Designing an antibody Fv against PqqD

This site on PqqD, the bacterial peptide chaperone of pyrroloquinoline quinone biosynthesis, mixes arginines, carboxylates, exposed backbone and nonpolar side chains. An antibody covering it strips water from polar groups and has to compensate with hydrogen bonds, charge pairing and close packing.

The target sequence: MEISPVPNDGAAADPAATPRPTPPAVPPSGHPALSRHVRMRFDRTRERYVLLGPESVIVLNPTGADILGLCDGQRTVSDVAAELQGRYDRVVDDEVATFLARLVANRCVEIDDGP

The starting Fv: VH: QVQLVQSGAEVKKPGSSVKVSCKASGYTISDYPLHWVRQAPGQGLEWIGYIDLGADRTEYNQKFKDKATITADESTNTAYMELSSLRSEDTAVYYCARLERKESYWGQGTLVTVSS VL: DIQMTQSPSTLSASVGDRVTITCSASSSVSNLHWYQQKPGKAPKLLIYTASYLASGVPARFSGSGSGTEFTLTISSLQPDDFATYYCHQLYLYPWTFGQGTKVEVK

Modelled complex:
């Protein structure tokens, strides 16, 4: 399964599929981090970064790997977007938020919304 | 419970290199990013960079990109920072630190002295 | 890079004094911490996210501010509080510290 930071990207892997519902929004002030026991690793066979969970493997595109590389539990969702905006020289707020929302739904990311 | 124990002080000649170790206990080093910070004598703190084994990421302050190399060994729960081409201005105390939002855990520091 | 400037650089005070240290950022930051450091020791986290006390930190310490201006206050200075204090922005890489404020015996 591949998850990428594109708007409504669930249709990218299945052109016959109906548009899937947008995941619940993540708070911009939340502090995202990889869930406990989920690791991001480079898979030489796929030539892609993957998320390794206890019972699952999720393949990432380069932008997804960049987003998750910044998810250290200290940065907010807004901070991650700001860092990548500087790196990519374009606005990425919606892409970051949508991608993280899907990973929260897949239990690969946890967001601490407390102070 | 969480402890970061660093290797001992080093005295080095200009042009040489040094590798500082930081052994973690009380947690698995791949679960949290580990940062390196230096403090020159009588000076403030400078962030060098970090390693995040869980995310397979290493990031550097651009000032130190050609000076420092940060690595880690999950099997020994130990992080390392190597400083190359040492100069007198690299003389400093070097700290490893786990910098959480609500807590911080610091090593005791490693003094690296570069003198002729 | 976001430059952090502390004021004053050195402060002479007596036990019981109210101490105020300021930190100014060159651009807005959403994440700022305060550290205390004593000679020969690693820094210790005092205040996280501008205004929240870290675990085990006495209530005489408080932090305030947002955007570009931040303040650390010690309401009644104690002998244990003579130290150097640093602000630290964790908003954008490279993470940067203020130059430090040394609080010393008057």

All structures and binding effects here are computed rather than measured. Numbering runs sequentially along each chain, and the starting Fv is the current lead until a variant replaces it.

The first change is light-chain L92->Y, at a CDR-L3 leucine resting against target A82 and E83. It is computed to be strongly unfavorable. No reliable pose emerges, so we can only suspect that the ring is too bulky beside this helix.

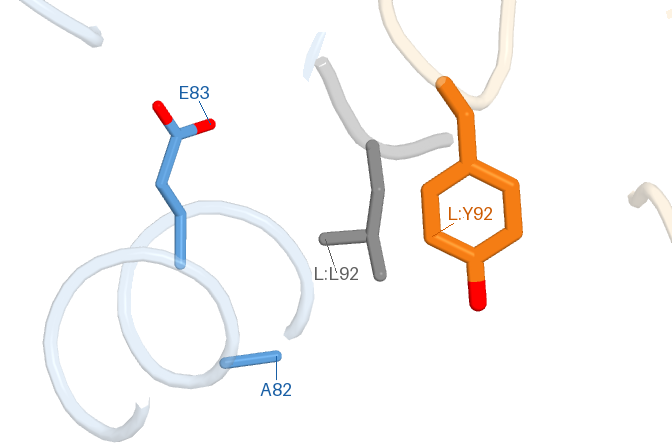
Light-chain L92->Y beside target A82 and E83, with the old side chain gray, the new orange and target residues blue. The close-ups each come from a single predicted structure, whose polar contacts are dashed; the discussion ignores those that don't recur across predictions.

Heavy-chain R101->M alters a CDR-H3 arginine that lies on target H31, pairs with D112 and hydrogen-bonds to the G114 and P115 backbone. This is predicted to weaken binding greatly. The complex is not confidently modelled, but methionine lacks the charge and donors those polar contacts require.

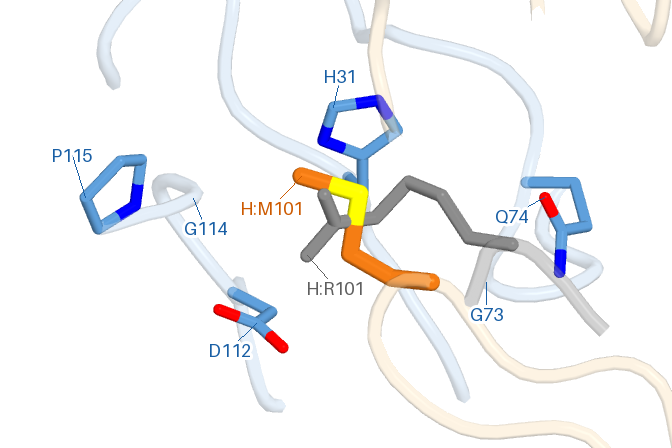
Heavy-chain R101->M near target H31, D112, G114 and P115.

In CDR-H2, heavy-chain A55->L replaces an alanine that only grazes target L34, M40, L68 and G69. The variant is a better predicted binder and becomes the current lead. Leucine packs against those same residues, probably filling nonpolar space that alanine leaves empty.

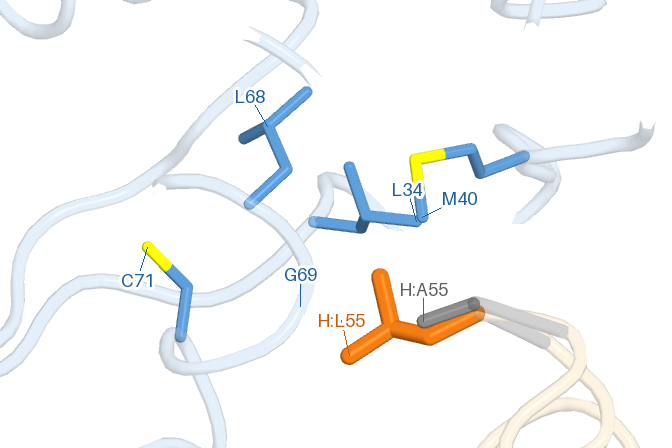
Heavy-chain A55->L among target L34, M40, L68 and G69.

Next come heavy-chain R101->K and light-chain N31->Q and W95->L. The arginine engages target H31, D112 and G114, while the asparagine hydrogen-bonds to target Q74 and the tryptophan leans on it. Together they are predicted to be very harmful. Without a dependable pose, no single change can be blamed.

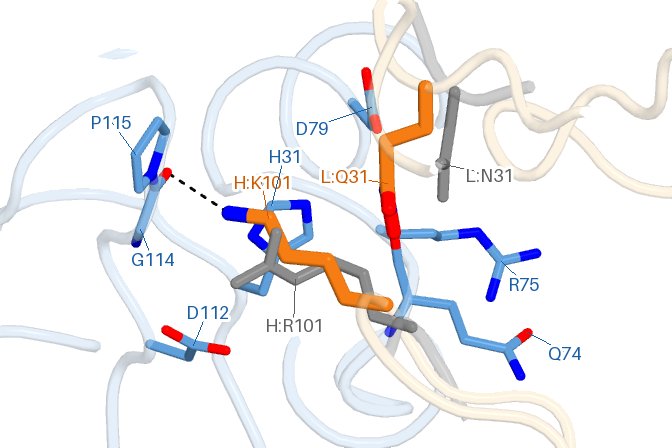
Heavy-chain R101->K and light-chain N31->Q near target H31, Q74 and D112.

Another variant combines heavy-chain S30->Y and G54->K with light-chain W95->Y. The serine hydrogen-bonds to target R39, the glycine backbone to M40 and R41, and the tryptophan touches Q74. The set is expected to enhance affinity and is carried forward. Heavy-chain Y30 adds packing on target R39 and a bond to the V38 backbone, heavy-chain K54 reaches target L34, and light-chain Y95 bonds to target R75. Any of these could contribute.

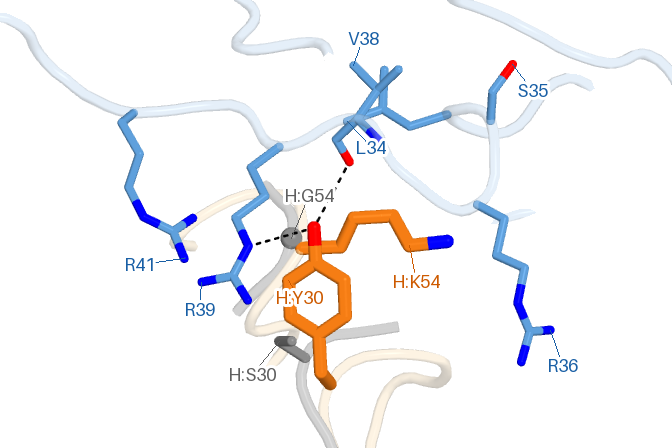
Heavy-chain G54->K and S30->Y beside target L34, V38 and R39.

Heavy-chain K54->D and light-chain Y91->D replace the lysine contacting target L34 and M40 and a tyrosine contacting target R75 and D79. The result is a much poorer predicted binder. Its pose is uncertain, though repulsion from target D79 and lost packing on L34 are plausible causes.

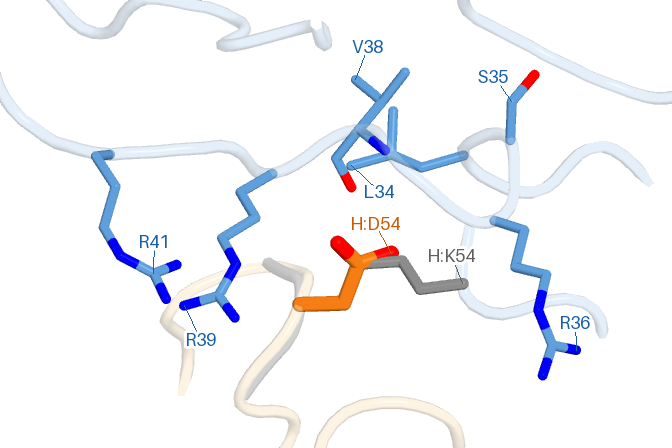
Heavy-chain K54->D, laid onto the earlier design's pose, near target L34, R36 and R39.

Heavy-chain R57->K exchanges an arginine that rests on target G69 and bonds to its backbone. The change is predicted to be harmless but offers no gain, so the current lead stays. Lysine keeps the hydrogen bond, suggesting that the guanidinium is dispensable.

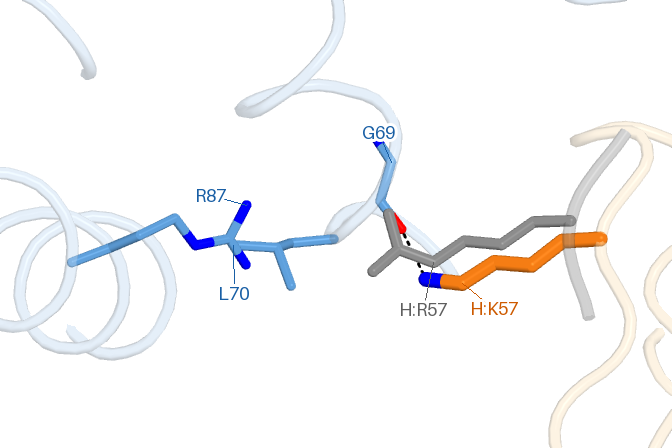
Heavy-chain R57->K near target G69, L70 and R87.

Heavy-chain R57->K, at that G69 contact, is now paired with light-chain Y93->F, whose tyrosine only brushes target G69, D72 and R75. The pair is computed to be favorable, and both enter the current lead. Phenylalanine settles against target R75, and heavy-chain Y50 gains packing on target D72. Since the lysine alone is neutral, the gain probably comes from removing the hydroxyl, which may let the ring sit closer.

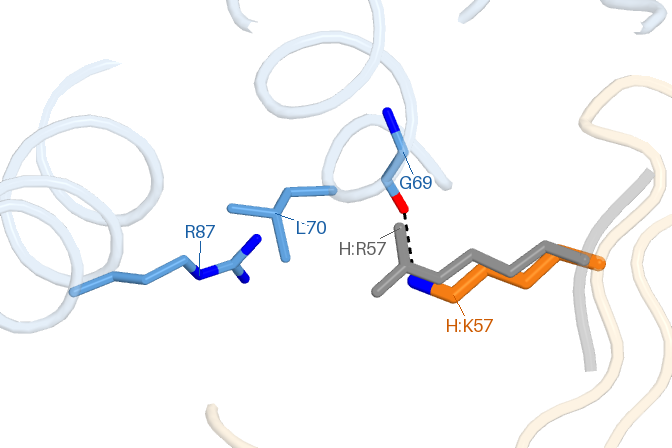
Heavy-chain R57->K beside target G69, L70 and R87.

With heavy-chain L55->H, the leucine against target L34, M40, G69 and D72 turns polar. Predicted binding is essentially unchanged, and leucine stays. Histidine keeps the packing and bonds to the target L68 and C71 backbone, but desolvation and lost contacts between heavy-chain Y50 and target D72 may cancel the benefit.

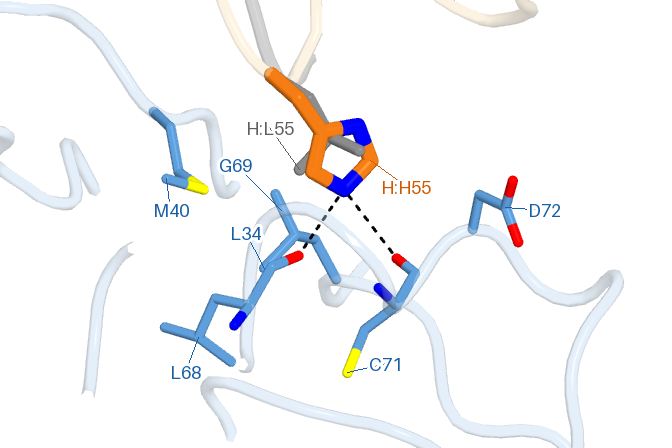
Heavy-chain L55->H among target L34, M40, L68 and C71.

Heavy-chain K54->G and L55->A come with light-chain Y52->N. The lysine and leucine both contact target L34 and M40, and the tyrosine lies on P115. The combination is expected to reduce affinity sharply. Glycine keeps the backbone bond to target M40 and asparagine still meets P115, but packing around L34 largely disappears, a likely part of the cost.

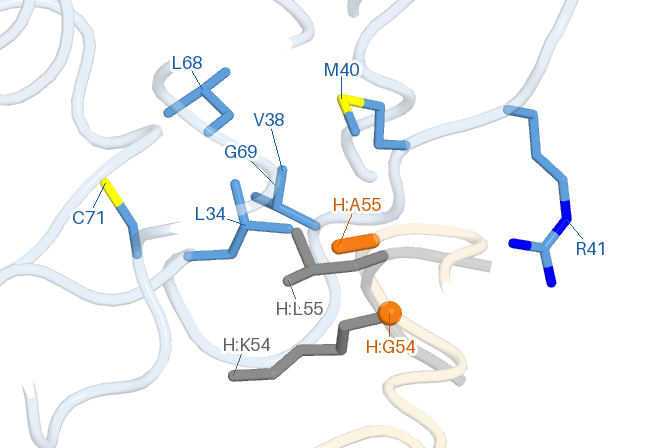
Heavy-chain K54->G and L55->A near target L34, M40 and G69.

At the same L34 and M40 contacts, heavy-chain K54->W and L55->R join light-chain L92->Y, where leucine now only skims target R75 and E83. This variant is predicted to weaken binding substantially. Yet tryptophan spreads over target L34, S35 and R36, arginine retains the packing at its position, and tyrosine meets E83. The contacts do not explain the loss, although light-chain L92->Y is also unfavorable alone in the starting Fv.

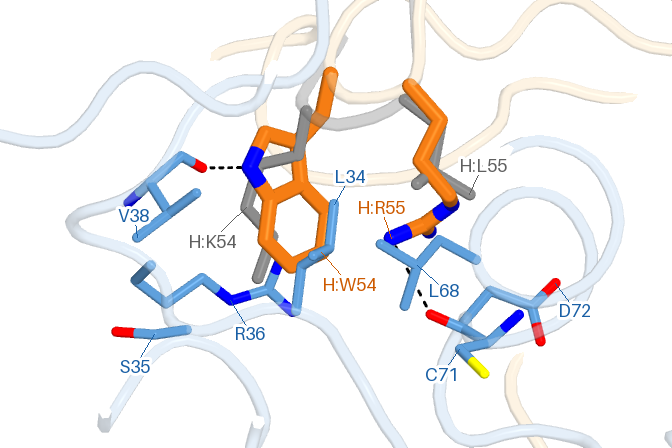
Heavy-chain K54->W and L55->R beside target L34, R36, C71 and D72.

Heavy-chain D52->H and E100->H alter residues in marginal contact with target D72 and Q74, respectively, while light-chain T49->M replaces a threonine against target P115. These changes are computed to be unfavorable. Heavy-chain H52 gains packing on target D72, but methionine hardly reaches P115, and heavy-chain L55 and K57 lose contacts with target M40 and G69. Those losses may outweigh the gains.

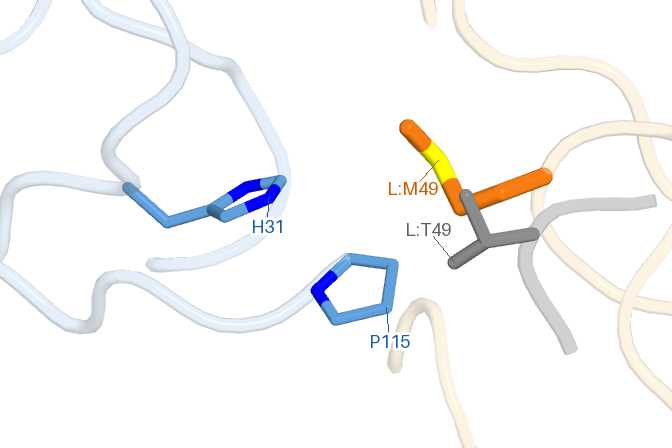
Light-chain T49->M near target H31 and P115.

Heavy-chain K57->T replaces the lysine bonded to the target G69 backbone. It is predicted to be very harmful. Threonine makes no lasting target contact, and since arginine and lysine perform alike, the position seems to need a long, positively charged donor.

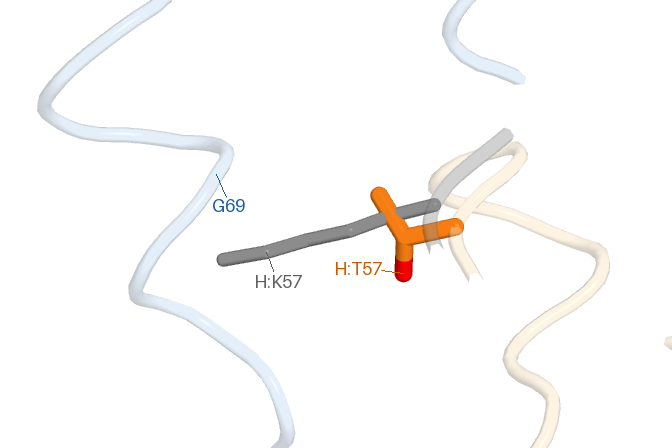
Heavy-chain K57->T beside target G69.

Heavy-chain R101->T accompanies light-chain Y52->I and L90->M. The arginine holds target H31, D112, G114 and P115, the tyrosine touches P115, and the leucine touches Q74. A far poorer predicted binder results. Both light-chain replacements keep their packing, whereas threonine retains only target H31, which points to the missing salt bridge and backbone bonds without isolating them.

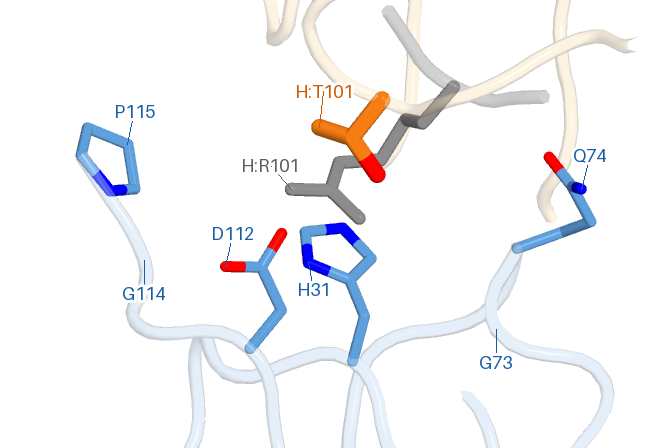
Heavy-chain R101->T near target H31, D112, G114 and P115.

Heavy-chain D52->N neutralizes an aspartate at the fringe of target D72. Affinity is expected to stay about the same, and the change is not kept. Asparagine also makes little contact, so any repulsion between the aspartates is probably minor.

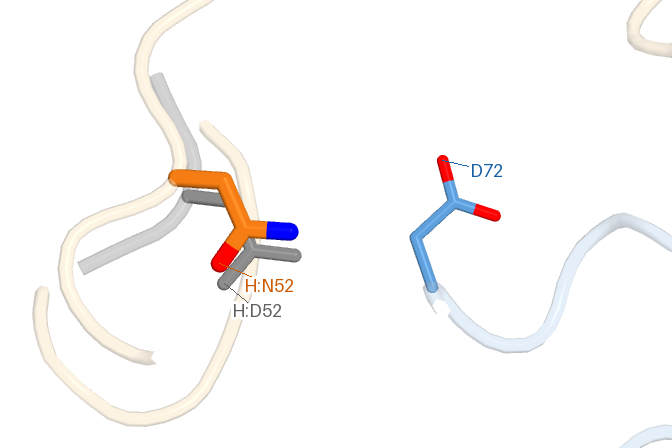
Heavy-chain D52->N beside target D72.

Light-chain Y91->S replaces a tyrosine that lies against target D79 and bonds through its backbone to R75. This is predicted to strengthen binding and joins the current lead. Serine preserves both contacts and adds a hydrogen bond to target D79. Light-chain S30, L92 and F93 gain contacts with target T76, A82 and L70, respectively, suggesting that the smaller residue lets these loops settle closer.

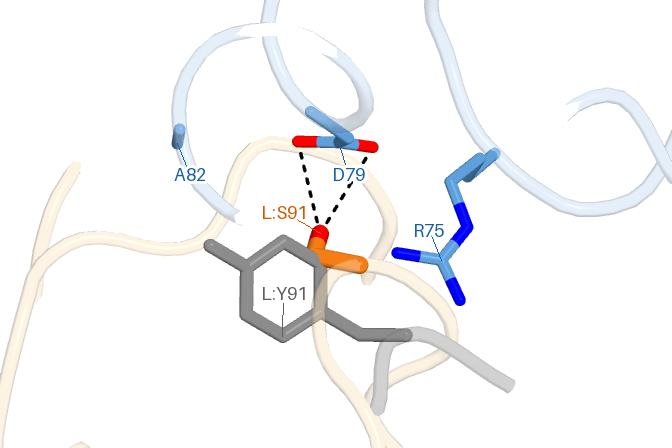
Light-chain Y91->S near target R75, D79 and A82.

Heavy-chain L55->Y and light-chain T49->V replace the leucine on target L34, G69 and D72 and a threonine now scarcely touching P115. They are computed to be strongly unfavorable. Tyrosine bonds to the target L34 and C71 backbone and valine stays peripheral, while light-chain S30 and S91 lose contacts with target T76 and D79. The larger ring may shift the Fv, though the changes are not tested separately.

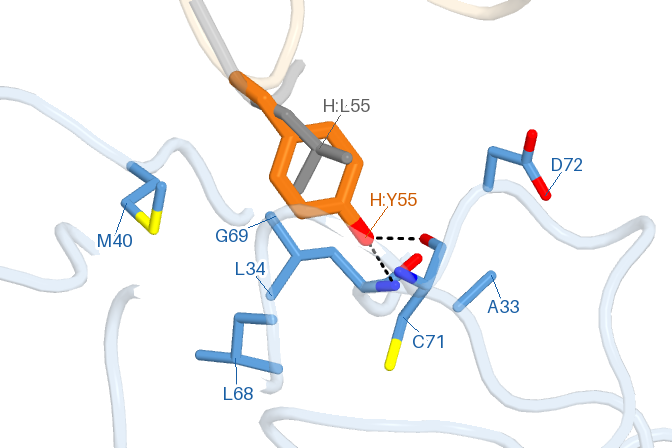
Heavy-chain L55->Y among target L34, M40, L68 and C71.

The best design overall carries heavy-chain S30->Y, G54->K, A55->L and R57->K with light-chain Y91->S, Y93->F and W95->Y. It is a far better predicted binder than the start, with a confidently modelled interface.

Its sequence: VH: QVQLVQSGAEVKKPGSSVKVSCKASGYTIYDYPLHWVRQAPGQGLEWIGYIDLKLDKTEYNQKFKDKATITADESTNTAYMELSSLRSEDTAVYYCARLERKESYWGQGTLVTVSS VL: DIQMTQSPSTLSASVGDRVTITCSASSSVSNLHWYQQKPGKAPKLLIYTASYLASGVPARFSGSGSGTEFTLTISSLQPDDFATYYCHQLSLFPYTFGQGTKVEVK

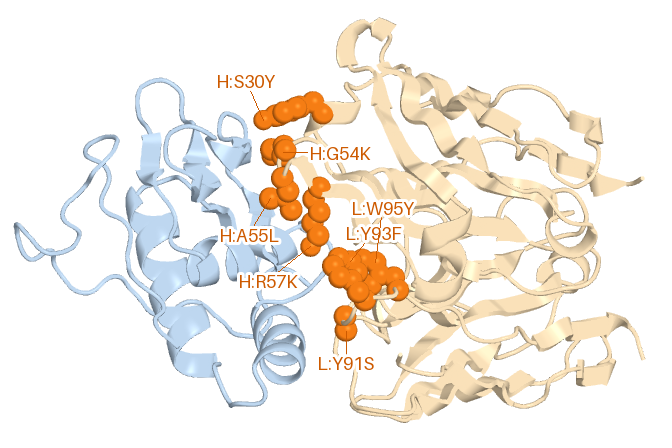
The final complex, with the target pale blue, the binder pale orange and side chains that differ from the start as orange spheres.

Against this target, the predictions favor arginine at heavy-chain 101, spanning target H31, D112 and the terminal backbone. In CDR-H2 they favor a medium-sized side chain, leucine or histidine, at heavy-chain 55 against target L34 and G69, and lysine or arginine at heavy-chain 57 to reach the target G69 backbone. In CDR-L3 they favor a small hydrogen-bonding residue at light-chain 91 for target D79, leucine at light-chain 92 against the helix, and phenylalanine at light-chain 93 on target R75. Heavy-chain Y30 and K54 and light-chain Y95 are supported only as a group. The predictions argue against replacing heavy-chain R101, shortening heavy-chain 57 or placing tyrosine at light-chain 92, and, less certainly, against very large residues at heavy-chain 55, even when they add hydrogen bonds.